The target is the secretion system C-terminal sorting domain-containing protein from Bacteroidales bacterium.

Target sequence: MQSNSVMVLVLNNTLYVNLGKIIKRGNLIIHDASGKTIFKEQIEETNYEVIKLDQPQGKYWITIDSENDLTKKTFHLK

Starting minibinder sequence: SLEEQVELFLERLREFARQNPGPVIIRVRIVNSRGEVVESFSIRIDSEEDIEELRRKLLRRFREEEEEEEEEEEEEQ

The two are predicted to dock like this:
């Protein structure tokens, strides 16, 4: 079976982040194209994050930083 | 439409729940343009009843935010 890696789905300024497994403690950080942090919050005992943003269209990065894993992915807001 | 987007997510969520033997725990956050969380809730998905509750909350809260955005666009005209 395929990976339990982080998967990000973007629909209408909302991120649907499948973390693959329950992350007891971690950080979720979003940067814009210039590198500015636009969102940072803790991940606490969840395996799915839904984040509705209010940000302009463009390219962004999401970073999922947990105890044993670091995932960075790019996404676009349309 | 918002309804179509939520339905797509819920179907993806159902697939995840079928493949994942443990609990599905979802944290929802609504964030303003300054990066501040204006609403946050969590839900545990154990049955279709929980998915229906999530659908209702998402549609209600996201629709309210969508209405505010439309009002701002009208002011520009």
């Amino acid at each position: 079976m395929q990976s339990n890696s982080v998967m990000v789905l973007v629909l209408n300024n909302t991120l649907y982040v499948n973390l693959g497994k329950i992350i007891k403690r971690g950080n979720l950080i979003i940067h814009d194209a210039s590198g500015k942090t636009i969102f940072k919050e803790q991940i606490e005992e969840t395996n799915y994050e839904v984040i509705k943003l209010d940000q302009p269209q463009g390219k962004y990065w999401i970073t999922i930083d947990s105890e044993n894993d670091l995932t960075k992915k790019t996404f676009h807001l349309k | 439409s918002l309804e179509e987007q939520v339905e797509l997510f819920l179907e993806r969520l159902r697939e995840f729940a079928r493949q994942n033997p443990g609990p599905v725990i979802i944290r929802v956050r609504i964030v303003n343009s300054r990066g501040e969380v204006v609403e946050s809730f969590s839900i545990r998905i154990d049955s279709e009843e929980d998915i229906e509750e999530l659908r209702r909350k998402l549609l209600r809260r996201f629709r309210e935010e969508e209405e505010e955005e439309e009002e701002e666009e009208e002011e520009e005209q």

All the structures and binding effects that follow are predicted by computation, and none has been measured.

## R12Q and V28Y

How should the binder variant R12Q/V28Y rank against the starting design, our first template? Far below it in predicted binding. On the binder's first helix, position 12 only grazes the target before and after. On its first strand, Y28 rests on target V50 as valine does, but contacts with target L11 and I22 disappear elsewhere. The larger ring may push the partners out of alignment.

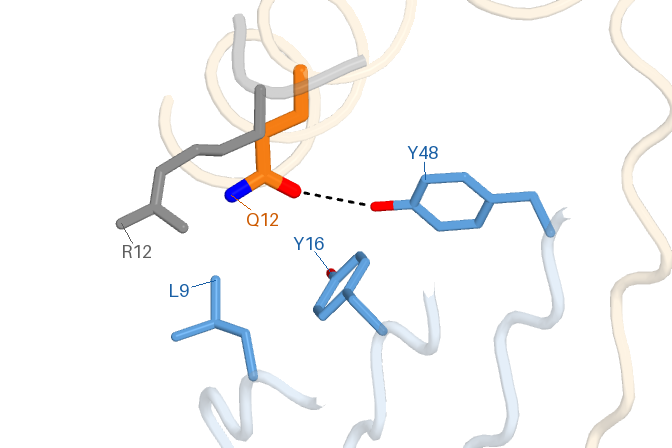
R12Q beside target L9, Y16 and Y48, with the old side chain gray, the new one orange and target residues blue. Only one of the repeated predictions is pictured each time, with dashes for its possible hydrogen bonds; the text follows the consensus of the predictions, so the two can differ.

## Q5L and G35I

Which way do Q5L and G35I shift affinity? Sharply downward, the prediction says. Leucine moves the contact of helix position 5 from target L11 to N12. In a binder loop, isoleucine reaches target I38 and Q55, where glycine only brushes I38 and F39. Meanwhile, binder R29 loses its hydrogen bond to the backbone of target Q42, so the new packing may come at a price elsewhere.

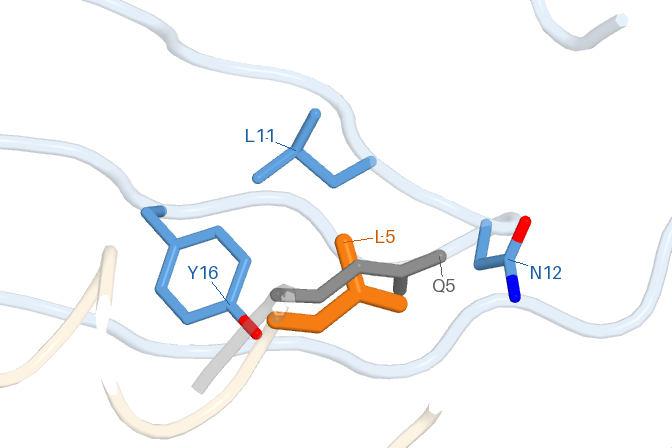
Q5L with target L11, N12 and Y16.

## Q5W and V31N

Is Q5W with V31N deleterious? Yes, it is predicted to weaken binding. Tryptophan leaves target L11 for T14 and K52. On the binder's first strand, N31 keeps the backbone pairing with target K52 and the contact with F39, but loses L53. A polar amide probably suits those two hydrophobic residues less well than valine, though either mutation could be responsible.

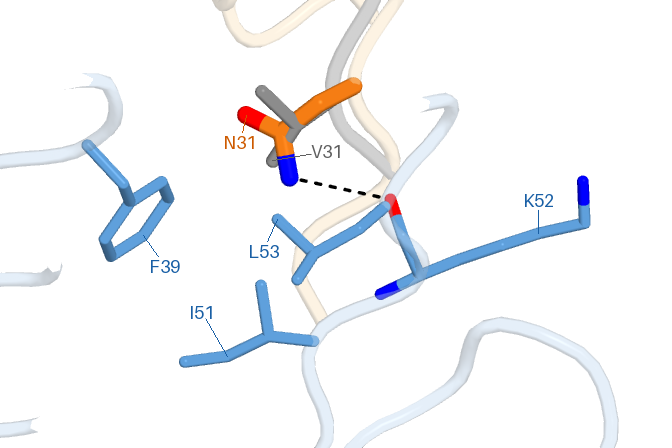
V31N with target F39, I51, K52 and L53.

## Q5E and S33R

Does Q5E with S33R improve on the template? Yes, predicted binding improves, and this variant becomes the template. Binder E5 stays on target L11, adds packing against Y16, and hydrogen bonds to N12 and Y16. In the binder loop, R33 keeps serine's backbone hydrogen bond to target Q55 and adds a salt bridge to the negatively charged D54. Both changes look useful, but their contributions cannot be separated here.

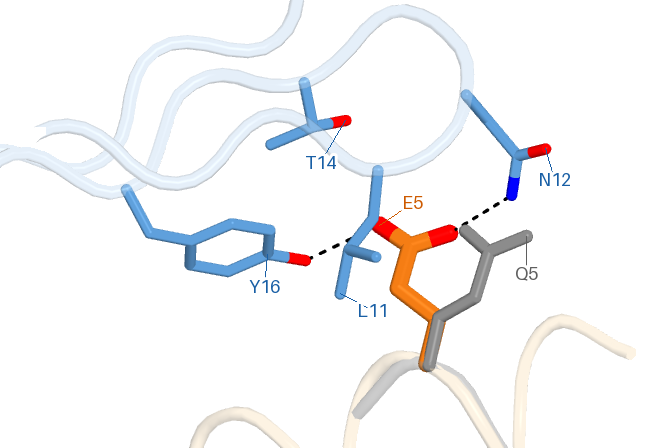
Q5E with target L11, N12, T14 and Y16.

## F16W and E65A

Is binding tighter, looser or the same with F16W and E65A? Tighter, as modelled, so both mutations join the template. On the first helix, W16 retains phenylalanine's contacts with target N18, N47 and Y48, though not G20. On the second, A65 still lies against target K52, while binder E69 gains a salt bridge to that lysine. Removing a glutamate near target D54 may ease repulsion, although the larger ring could also contribute.

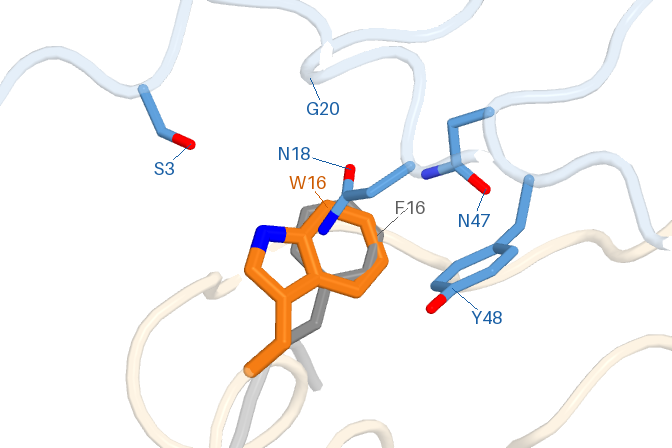
F16W with target N18, G20, N47 and Y48.

## V28H and A65H

What effect should we expect from V28H and A65H? They are expected to diminish binding greatly. Binder H28 still meets target V50, but H65 gives up alanine's contact with target K52. Binder R29 also loses its bonds to target Q42 and E49. A bulky, polar ring may fit poorly where two valines otherwise meet, disturbing the neighboring arginine.

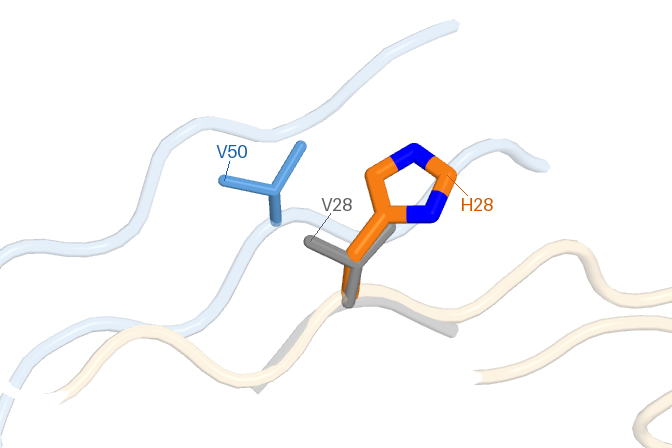
V28H with target V50.

## I26M and E64R

Where does the I26M/E64R variant rank? About level with the template in predicted binding, so it is not adopted. On the first strand, methionine keeps isoleucine's contact with target Y48 and reaches V50 as well. However, binder F9 loses target V50, and binder W16 loses target N47 and Y48, so gains and losses may cancel. Position 64, on the second helix, has no lasting target contact with either charge.

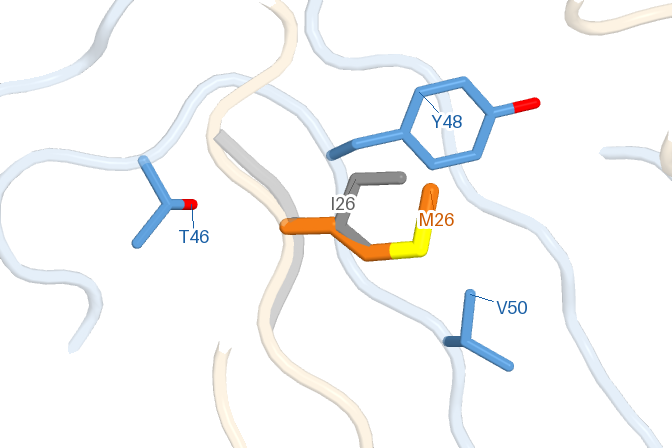
I26M with target T46, Y48 and V50.

## L13M and G35Y

In which direction do L13M and G35Y move affinity? Downward, by prediction. On the first helix, M13 sits against target Y48 just as leucine does. Binder Y35 gains packing with target I38 and Q55, but nearby binder R33 loses its backbone hydrogen bond to Q55, and binder W16 leaves target Y48. The loop may need the backbone freedom that glycine allows.

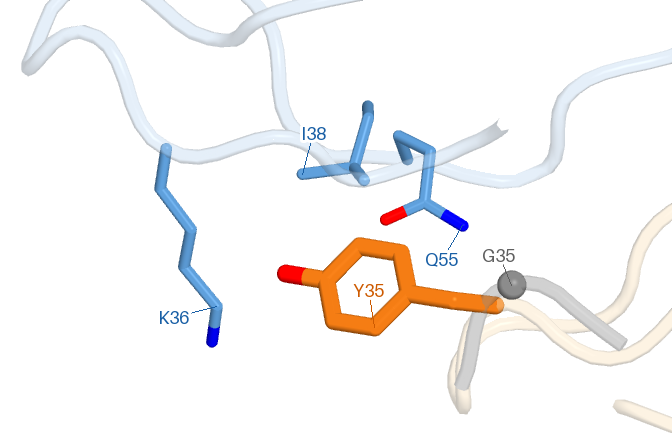
G35Y with target K36, I38 and Q55.

## E5Q and R12M

Do E5Q and R12M harm binding? No, they are predicted to be roughly neutral, and the template stands. Binder M12 makes fuller contact with target L9 than arginine does. Glutamine keeps glutamate's packing and its hydrogen bonds to target N12, T14 and Y16. This suggests that position 5 needs hydrogen bonding more than charge, and that S33R may explain much of the earlier Q5E/S33R gain.

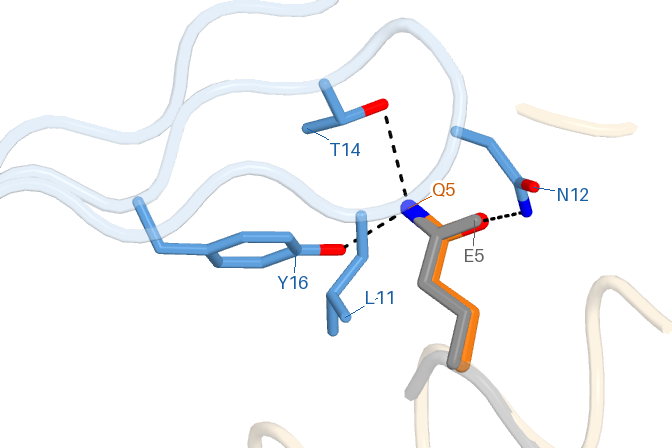
E5Q with target L11, N12, T14 and Y16.

## L8I and R27N

Does the L8I/R27N variant bind better? No, computed binding is on a par, and neither mutation is kept. On the first helix, isoleucine takes over leucine's contact with target L11. On the first strand, N27 adds packing against target T46 and a hydrogen bond to E49. Its backbone pairs with target Y48 and V50 as before, which may explain why the long arginine can be spared.

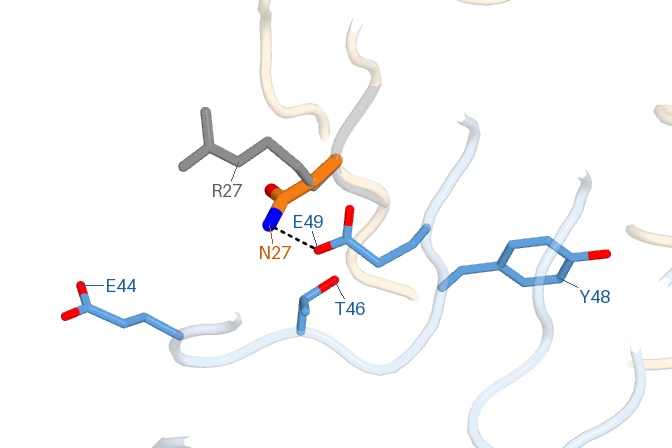
R27N with target E44, T46, Y48 and E49.

## I25L and E69A

What is the verdict on I25L with E69A: tighter, looser or the same? About the same in the prediction, leaving the template unchanged. Binder L25 preserves the strand's backbone hydrogen bonds while its packing moves from target T46 to I22. Alanine removes the salt bridge from position 69 to target K52, but binder E66 forms one instead, perhaps compensating.

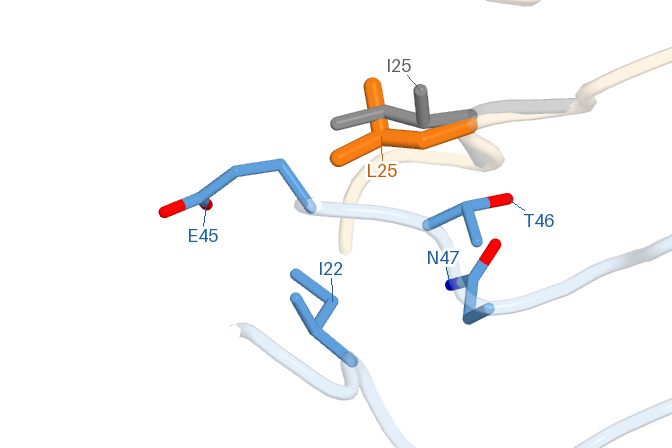
I25L with target I22, E45, T46 and N47.

## F9W and R27E

What is the expected effect of F9W and R27E? A large predicted loss of binding. In the template, F9 on the first helix nestles among target Y16, Y48 and V50, and binder R27 lies against target E49. The variant cannot be placed reliably on the target, so no new contacts explain the result. Crowding by tryptophan and repulsion between glutamates are only possibilities.

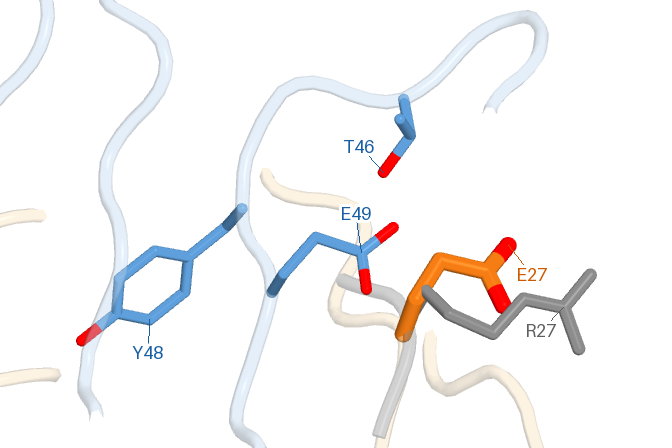
R27E with target T46, Y48 and E49.

## E5F and V28T

How should we rank E5F/V28T against the template? Far below it for modelled binding. Phenylalanine touches target L11 and N12 but cannot make glutamate's hydrogen bonds to N12, T14 and Y16. Threonine stays on target V50 yet brings a hydroxyl to a hydrophobic contact, and binder R29 loses its bonds to target Q42 and E49. Either change in polarity could be costly.

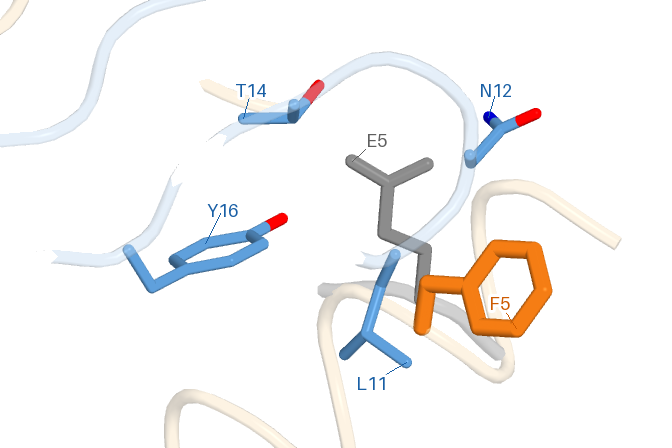
E5F with target L11, N12, T14 and Y16.

## G35M and F62N

Where does affinity go with G35M and F62N? It is predicted to drop steeply. Methionine spreads over target I38, F39, L53 and Q55, well beyond glycine's reach. On the second helix, asparagine trades phenylalanine's packing against target T14 and K52 for a hydrogen bond to K52, and binder A65 and E69 lose hold of that lysine. The ring may help seat this helix.

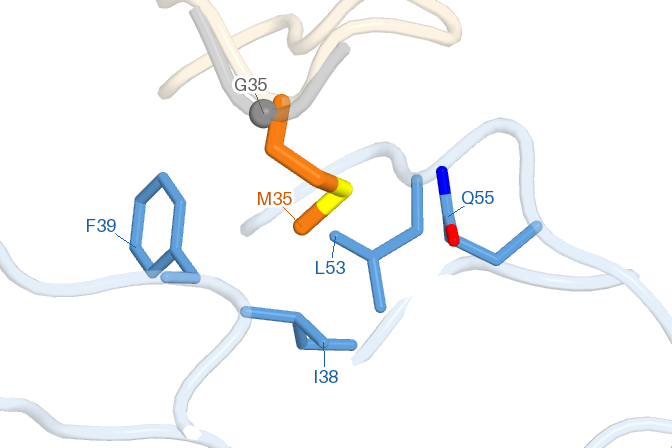
G35M with target I38, F39, L53 and Q55.

## L8F and I30Q

Is L8F with I30Q detrimental? Yes, computed binding weakens. Phenylalanine shifts the contact of position 8 from target L11 to L9. On the first strand, glutamine only skims target K52, which isoleucine presses against. Lysine has a long hydrocarbon stem, so losing a hydrophobic partner for it may matter, as may leaving target L11.

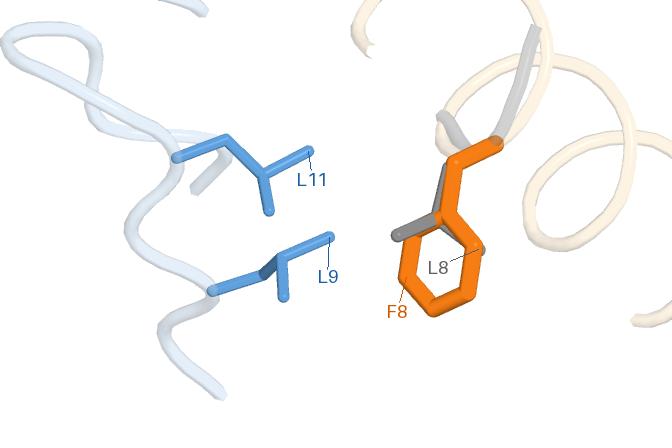
L8F with target L9 and L11.

## F62N and E69M

Does binding improve with F62N and E69M? No, predicted binding declines greatly. Neither new residue keeps a stable target contact, so the ring's packing against target T14 and K52 and the glutamate's salt bridge to K52 both vanish. Because the variant containing E69A is tolerated and both containing F62N fare badly, the missing phenylalanine is the likelier cause.

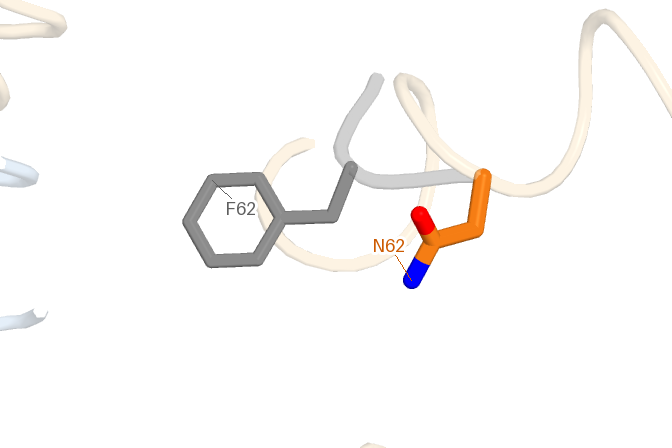
F62N, with the old binder laid onto the new pose and no target residue close enough to draw.

## I26V and V38I

What should I26V and V38I do to binding? They are expected to have essentially no effect, and the template is retained. The smaller V26 still reaches target Y48, while position 38, on the binder's second strand, makes no persistent target contact either way. Position 26 appears to accept hydrophobic side chains of several shapes.

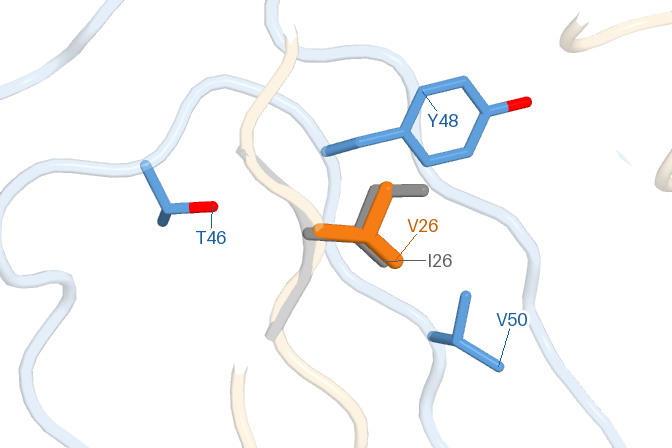
I26V with target T46, Y48 and V50.

## What this target wants from a binder

The best design carries Q5E, F16W, S33R and E65A, and is predicted to bind far better than the starting design.

Final sequence: SLEEEVELFLERLREWARQNPGPVIIRVRIVNRRGEVVESFSIRIDSEEDIEELRRKLLRRFREAEEEEEEEEEEEQ

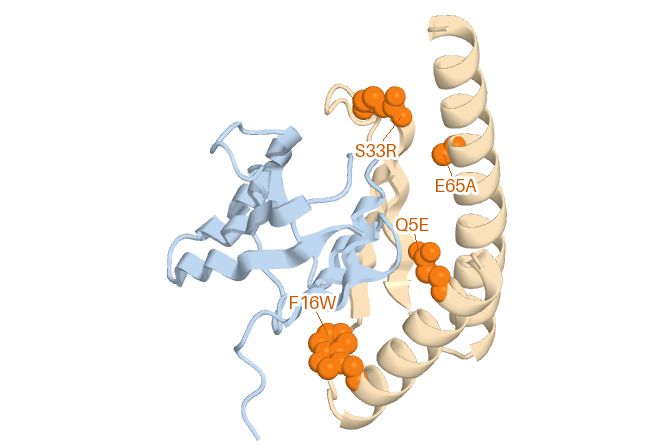
The whole final complex, with the target pale blue, the binder pale orange and side chains that differ from the start as orange spheres.

The predictions favor a binder strand whose backbone, at positions 25, 27, 29 and 31, pairs with target N47, Y48, V50 and K52. Along it they favor compact hydrophobic side chains: V28 against target V50, I30 against target K52, and V31 against target F39 and L53. Binder R29 supplies a positive charge for target E41 and E49, as R33 does for target D54.

On the first helix, they favor glutamate or glutamine at position 5 for hydrogen bonding, an aliphatic residue at 8 for target L11, and the aromatic F9 and W16 around target Y48. On the second, they favor F62 and a small A65 beside target K52, with a glutamate nearby to pair with its charge. Binder positions 25 and 26 tolerate similar hydrophobic residues, and 27 tolerates asparagine.

The predictions argue against hydrophobic residues at binder position 5, bulky or polar ones at 28, amides at 30, 31 or 62, large replacements for G35, and the F9W/R27E combination. Since every variant carries two mutations, these preferences are inferences, firmest where the pattern recurs, at positions 5, 28, 35 and 62.